# Mutating a minibinder against a cellobiose-specific PTS IIA component

The target was the cellobiose-specific IIA component of the phosphotransferase system (PTS) from Bacillota.

Target sequence: MLDLEQLNEISMQIILNAGDARAIIEEVIVCIEEGNFEEAEEKMSEAKKKISFAHSSQTKAIQGEAMGDKLPYSVLFAHAQDTLMVVMSELNTTRRLMKLFKKYDKR

Starting minibinder sequence: VSARFDPSSEASQRWFRRAVASGVELLDAFGAPPVTEEEMERALRELVELAGGDVRRAVEYLLSVLELVIDEGLTLREAVEEVKRQVRAQ

All structures and binding effects described here were predicted by computation, not measured in a laboratory.

## Step 1: L26N and F30R

With L26N and F30R together in the binder's helix 1, predicted affinity fell sharply, and the starting design remained the baseline. Binder L26 had rested against target H55 and M88, and binder F30 against target K48, I51 and L91. The double mutant could not be placed reliably on the target. Polar side chains probably suited these largely nonpolar contacts poorly, though neither mutation could be blamed alone.

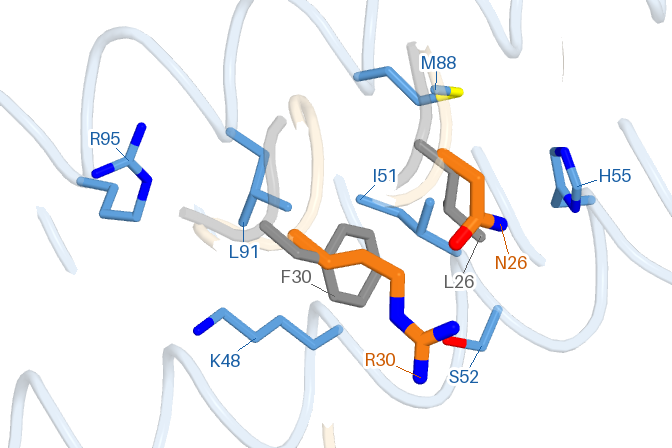
L26N and F30R, laid onto the earlier design's pose near target K48, I51, H55, M88 and L91, with old side chains gray, new ones orange and target residues blue. In every panel, a dashed line is a polar contact in that particular model; the description keeps to bonds found in a majority of the models.

## Step 2: F30V

The predicted outcome of F30V for engagement of the target was an improvement, and it became the baseline. The smaller valine gave up phenylalanine's contacts with target I51 and L91, but stayed against K48 and added a backbone hydrogen bond to it. In helix 3, binder V59 also gained contact with target Q63. A compact nonpolar residue may have let the whole binder settle more comfortably.

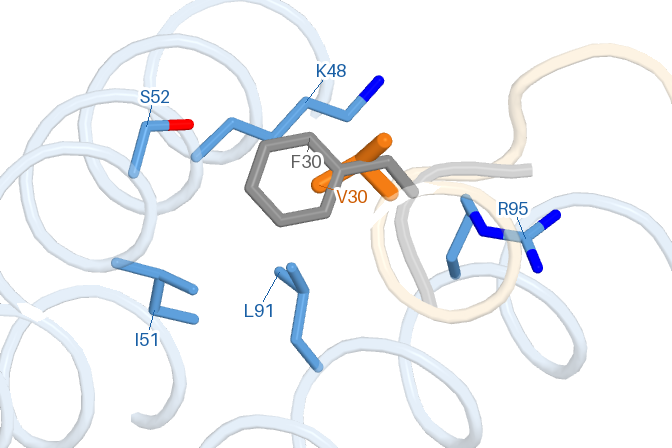
F30V beside target K48, I51, S52, L91 and R95.

## Step 3: A3F

A3F, in the loop near the binder's N terminus, gave what was likely a poorer binder than the baseline, and was not kept. Alanine had touched target M67, whereas phenylalanine also reached Q63 and G64. Meanwhile, binder V55 lost target M67 and binder V59 lost target Q63. The ring seemed to win its contacts at the expense of helix 3.

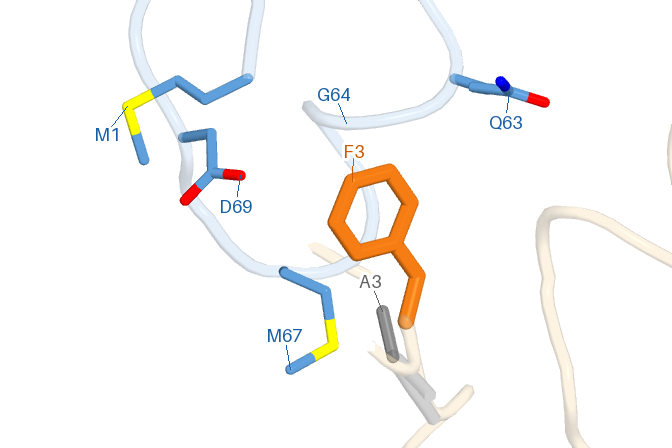
A3F near target Q63, G64 and M67.

## Step 4: W15A

The W15A variant was predicted to bind far less tightly than the baseline and was set aside. From helix 1, tryptophan had covered target Q63 and A66, while alanine met E65 and A66. Binder S12 also lost its backbone-to-backbone hydrogen bond with target A66, and binder L26 lost target M88. These losses along the helix suggested that the broad indole ring helped position its neighbors.

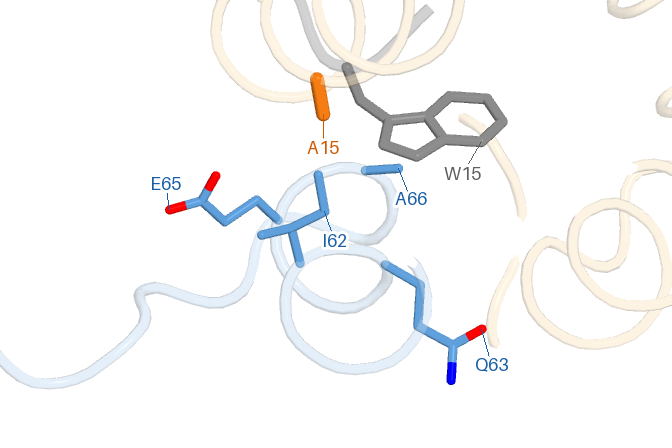
W15A facing target I62, Q63, E65 and A66.

## Step 5: A29I

In silico, A29I lowered affinity greatly, so the baseline stood. Like alanine, isoleucine at this helix 1 position touched target M88 and made a backbone hydrogen bond to R95, and it additionally reached N92. However, binder D28 lost its hydrogen bond to target N92 and its salt bridge with R96, and binder L26 lost target M88. The branched side chain probably crowded a spot sized for a methyl group.

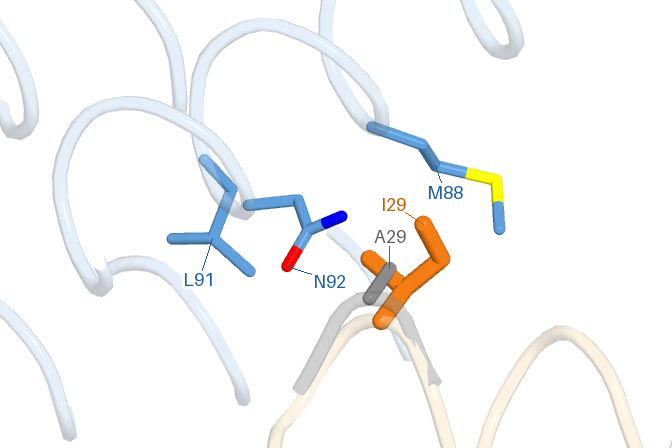
A29I beside target M88, L91 and N92.

## Step 6: G31Q

With G31Q, modelled binding went down steeply, and glycine was retained. In the binder loop after helix 1, G31 had only grazed target R95, yet the glutamine variant had no dependable bound arrangement. So slight a contact did not explain the loss. Glycine can adopt backbone angles that strain other residues, and the loop may have needed that freedom.

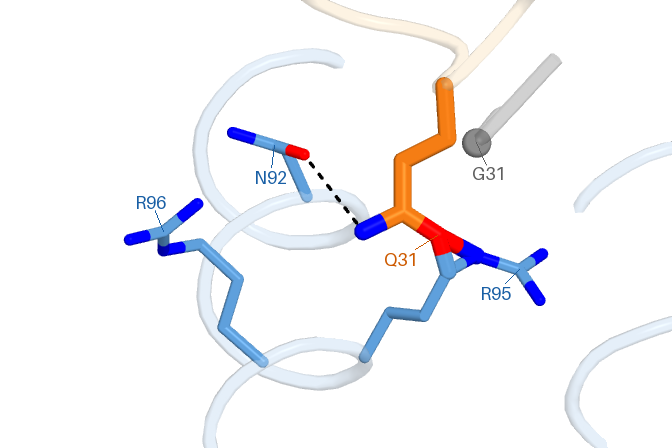
G31Q near target N92, R95 and R96.

## Step 7: V59H

V59H sent predicted affinity far down and was dropped. Valine, in the binder's helix 3, had leaned against target Q63. With histidine, the binder's placement became too uncertain to assign new contacts. A larger, more polar ring plausibly did not fit the space valine had occupied.

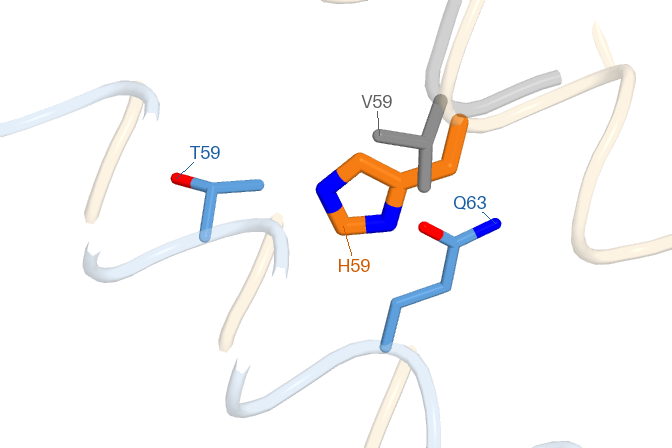
V59H beside target T59 and Q63.

## Step 8: A19I and R56A

The computed result of A19I with R56A was improved engagement of the target, and both entered the baseline. In helix 1, binder A19 had lacked a steady partner, whereas isoleucine reached target I62. Binder W15 also gained contact with target E65. In helix 3, binder position 56 only brushed target Q63, whether arginine or alanine. The new hydrophobic pairing of isoleucines offered a plausible explanation, but neither mutation was tested alone.

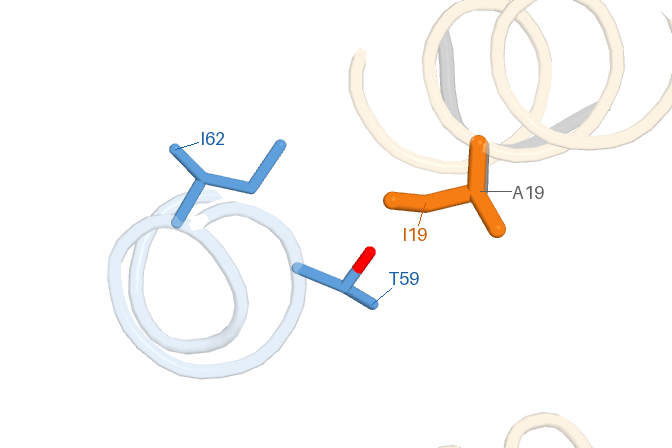
A19I beside target T59 and I62.

## Step 9: G31E

G31E likely made a poorer binder than the baseline and was not carried forward. Where glycine had skimmed target R95, glutamate lay against it and formed salt bridges with target K48 and K99. Binder A29, however, lost its backbone hydrogen bond to target R95. Together with G31Q, this suggested that the loop's shape mattered more than matching the nearby positive charge.

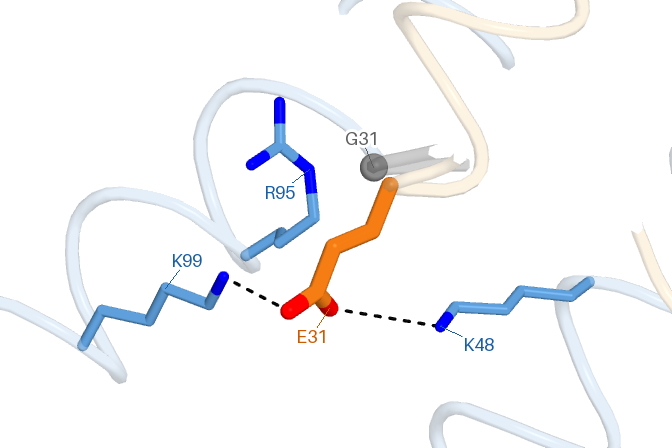
G31E among target K48, R95 and K99.

## Step 10: A56K

The A56K variant was expected to bind about as tightly as the baseline, which kept alanine. Lysine made fuller contact with target Q63 than alanine had, but binder V59 lost its own contact with that residue. One helix 3 side chain appeared simply to stand in for another.

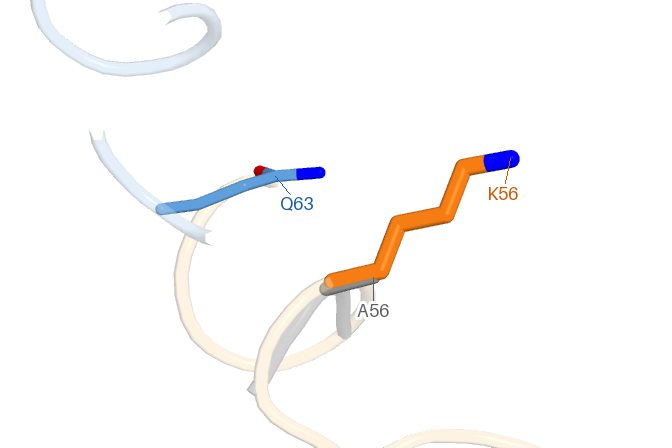
A56K beside target Q63.

## Step 11: V55E and E60R

In silico, V55E and E60R together weakened affinity severely, and both were discarded. In helix 3, binder V55 had nestled among target Q63, A66 and M67, while binder E60 had hardly reached target K60. No trustworthy pose emerged for the variant. Burying a carboxylate at position 55 could have been costly, as could bringing arginine near the target's lysine, but the two effects could not be separated.

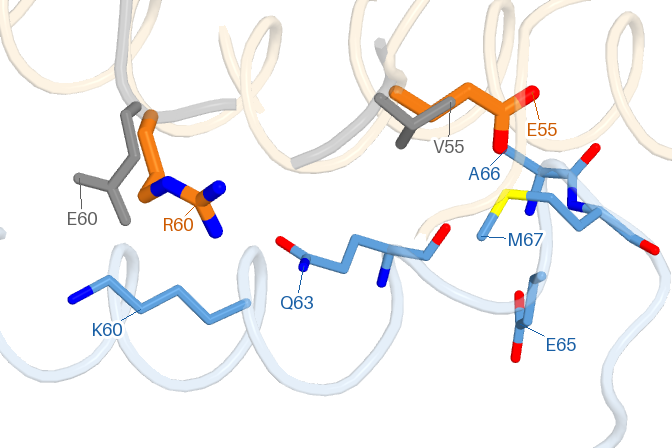
V55E and E60R, laid onto the earlier design's pose near target K60, Q63, A66 and M67.

## Step 12: V59L

With V59L, predicted binding dropped a long way, so valine stayed. Leucine preserved the contact with target Q63 and added T59, but over in helix 1, binder A29 lost its backbone hydrogen bond to target R95. Since nonpolar leucine and polar histidine both fared badly, size or shape seemed to be the constraint here.

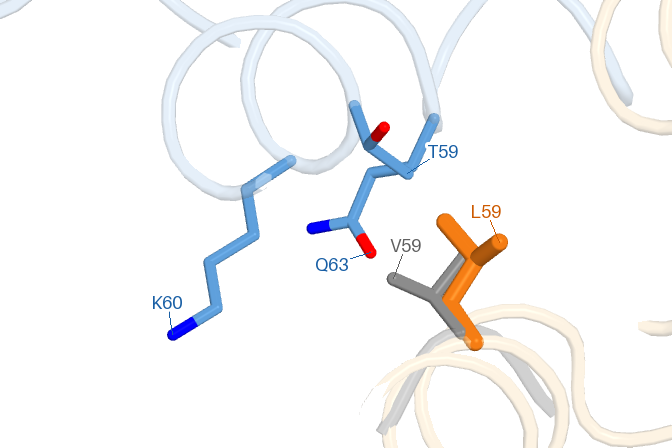
V59L facing target T59, K60 and Q63.

## Step 13: A3P

For A3P, predicted affinity was essentially flat, and the baseline was unchanged. Proline touched target M67 just as alanine had. Set beside A3F, this suggested that the binder's loop accepted compact residues more readily than a large aromatic ring.

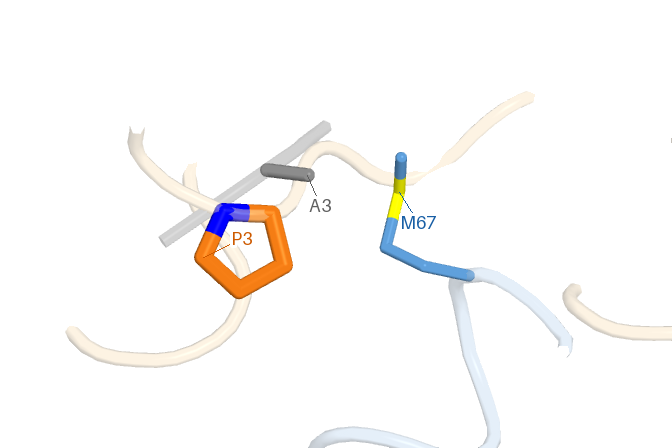
A3P beside target M67.

## Step 14: L66Y

The predicted effect of L66Y on target engagement was an improvement, and it joined the baseline. From the binder's helix 3, leucine had scarcely reached target H55, while tyrosine lay against it. The longer aromatic side chain probably closed a gap and offered the histidine ring a flat surface.

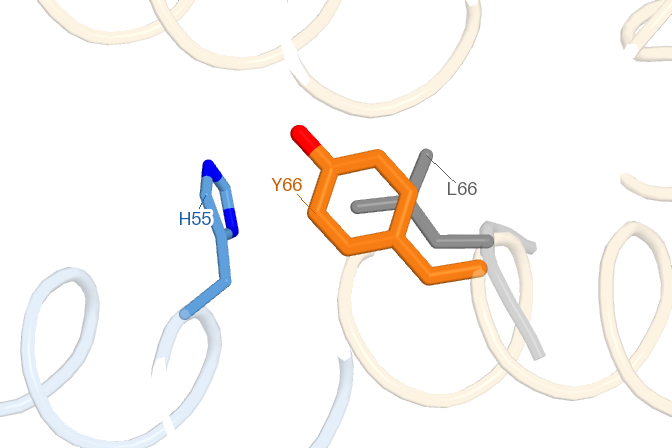
L66Y beside target H55.

## Step 15: E25Q

E25Q left the binder likely on par with the baseline and was not adopted. In helix 1, glutamate had made only glancing contact with target M88, and glutamine sat against it more fully. A neutral amide may be an easier neighbor for methionine, but the added contact brought no clear predicted benefit.

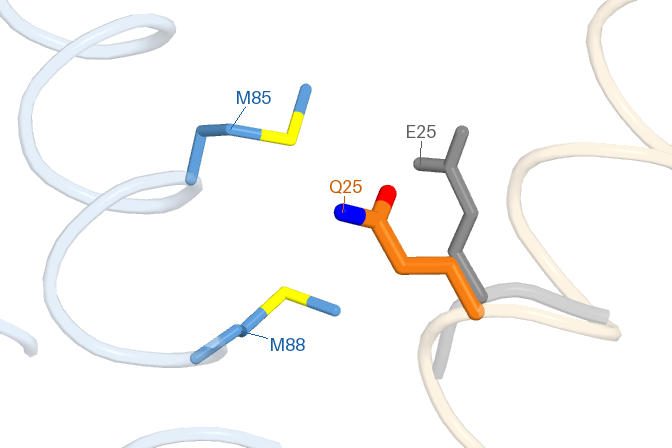
E25Q near target M85 and M88.

## Step 16: R18N

The R18N variant was predicted to bind less tightly than the baseline, so arginine remained. From helix 1, it had lain along target I62, formed a salt bridge with E65 and hydrogen-bonded to Q81. Asparagine kept only a faint contact with target E65, apparently lacking both the reach and the positive charge this site favored.

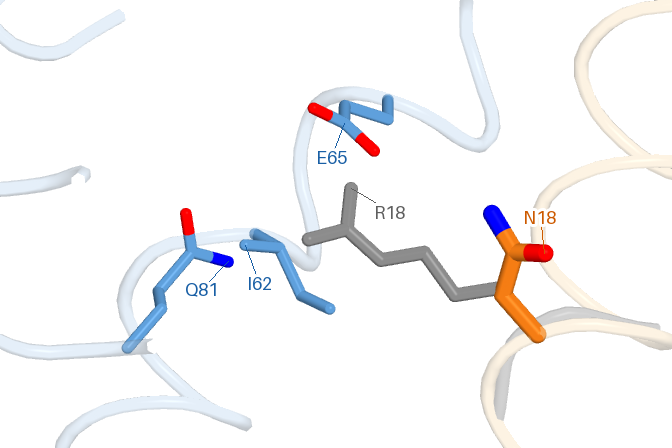
R18N facing target I62, E65 and Q81.

## Step 17: A11N

In silico, A11N left affinity about the same, and the baseline held. In the binder's helix 1, alanine had lightly brushed the target from E65 to G68. Asparagine settled against G68, in a target loop. This position probably had room for a small polar group but contributed little.

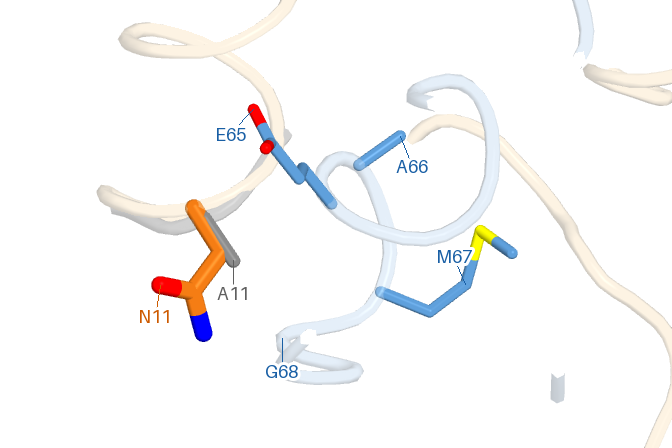
A11N near target E65, A66, M67 and G68.

## Step 18: L62K

With L62K, computed binding fell heavily, and leucine was kept. In helix 3, leucine had only just met target T59, whereas lysine hydrogen-bonded to it. Binder E60 also gained a salt bridge with target K60. However, binder V59 shifted from target Q63 to T59, and binder L63 lost target T59 and K60. The charged side chain may have displaced the helix, trading close packing for polar contacts that did not compensate.

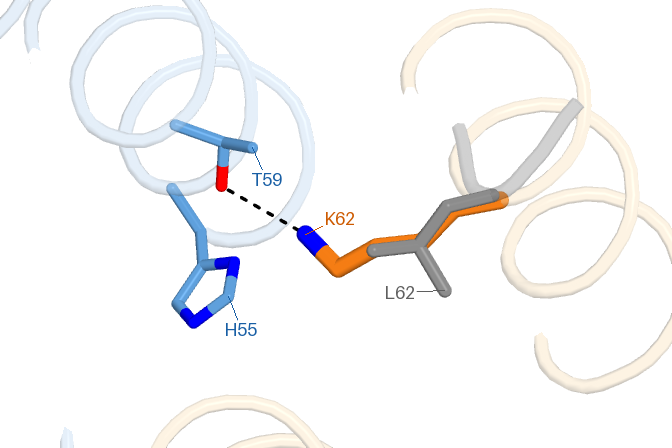
L62K near target H55 and T59.

## The design with A19I, F30V, R56A and L66Y

The best design was the baseline set in step 14. It was predicted to bind far better than the start, with a confidently modelled interface.

Final sequence: VSARFDPSSEASQRWFRRIVASGVELLDAVGAPPVTEEEMERALRELVELAGGDVARAVEYLLSVYELVIDEGLTLREAVEEVKRQVRAQ

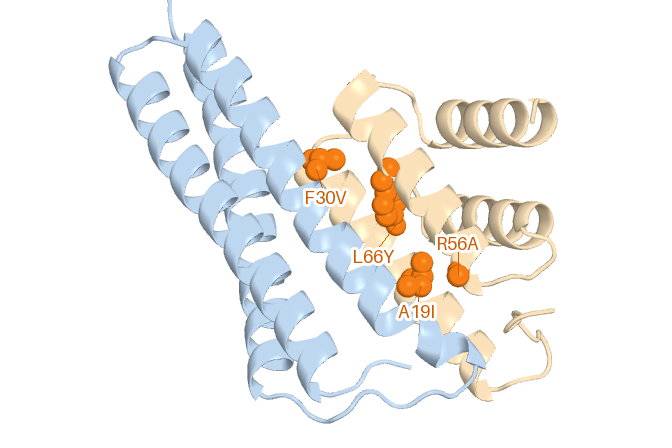
The final complex, with the target pale blue, the binder pale orange and the side chains that differ from the start as orange spheres.

## What the predictions favored

The predictions favored a binder whose helices 1 and 3 fitted closely against a mostly helical target surface. In helix 1, that meant a large aromatic at W15 over target Q63, E65 and A66, and a long cation at R18 for target I62, E65 and Q81. Hydrophobic binder I19 also met target I62, although its benefit was seen only alongside R56A. Toward the end of the helix, small residues were preferred: A29, V30 and the loop's G31. Binder S12, S22 and D28, never varied, supplied hydrogen bonds to target A66, H55 and N92 respectively, with the aspartate also pairing with target R96.

In helix 3, the favored binder face was nonpolar, with V55, a compact V59 and L63 lying along the target from S56 to M67. Aromatic binder Y66 joined L26 of helix 1 against target H55. Binder positions 11, 25 and 56 tolerated the polar alternatives tried.

The predictions disfavored bulk at binder positions 3, 29 and 59, replacing G31, shortening W15 or R18, and lysine at 62, as well as the pairs L26N with F30R and V55E with E60R. Added contacts tended to help only when the existing packing and backbone hydrogen bonds around them survived.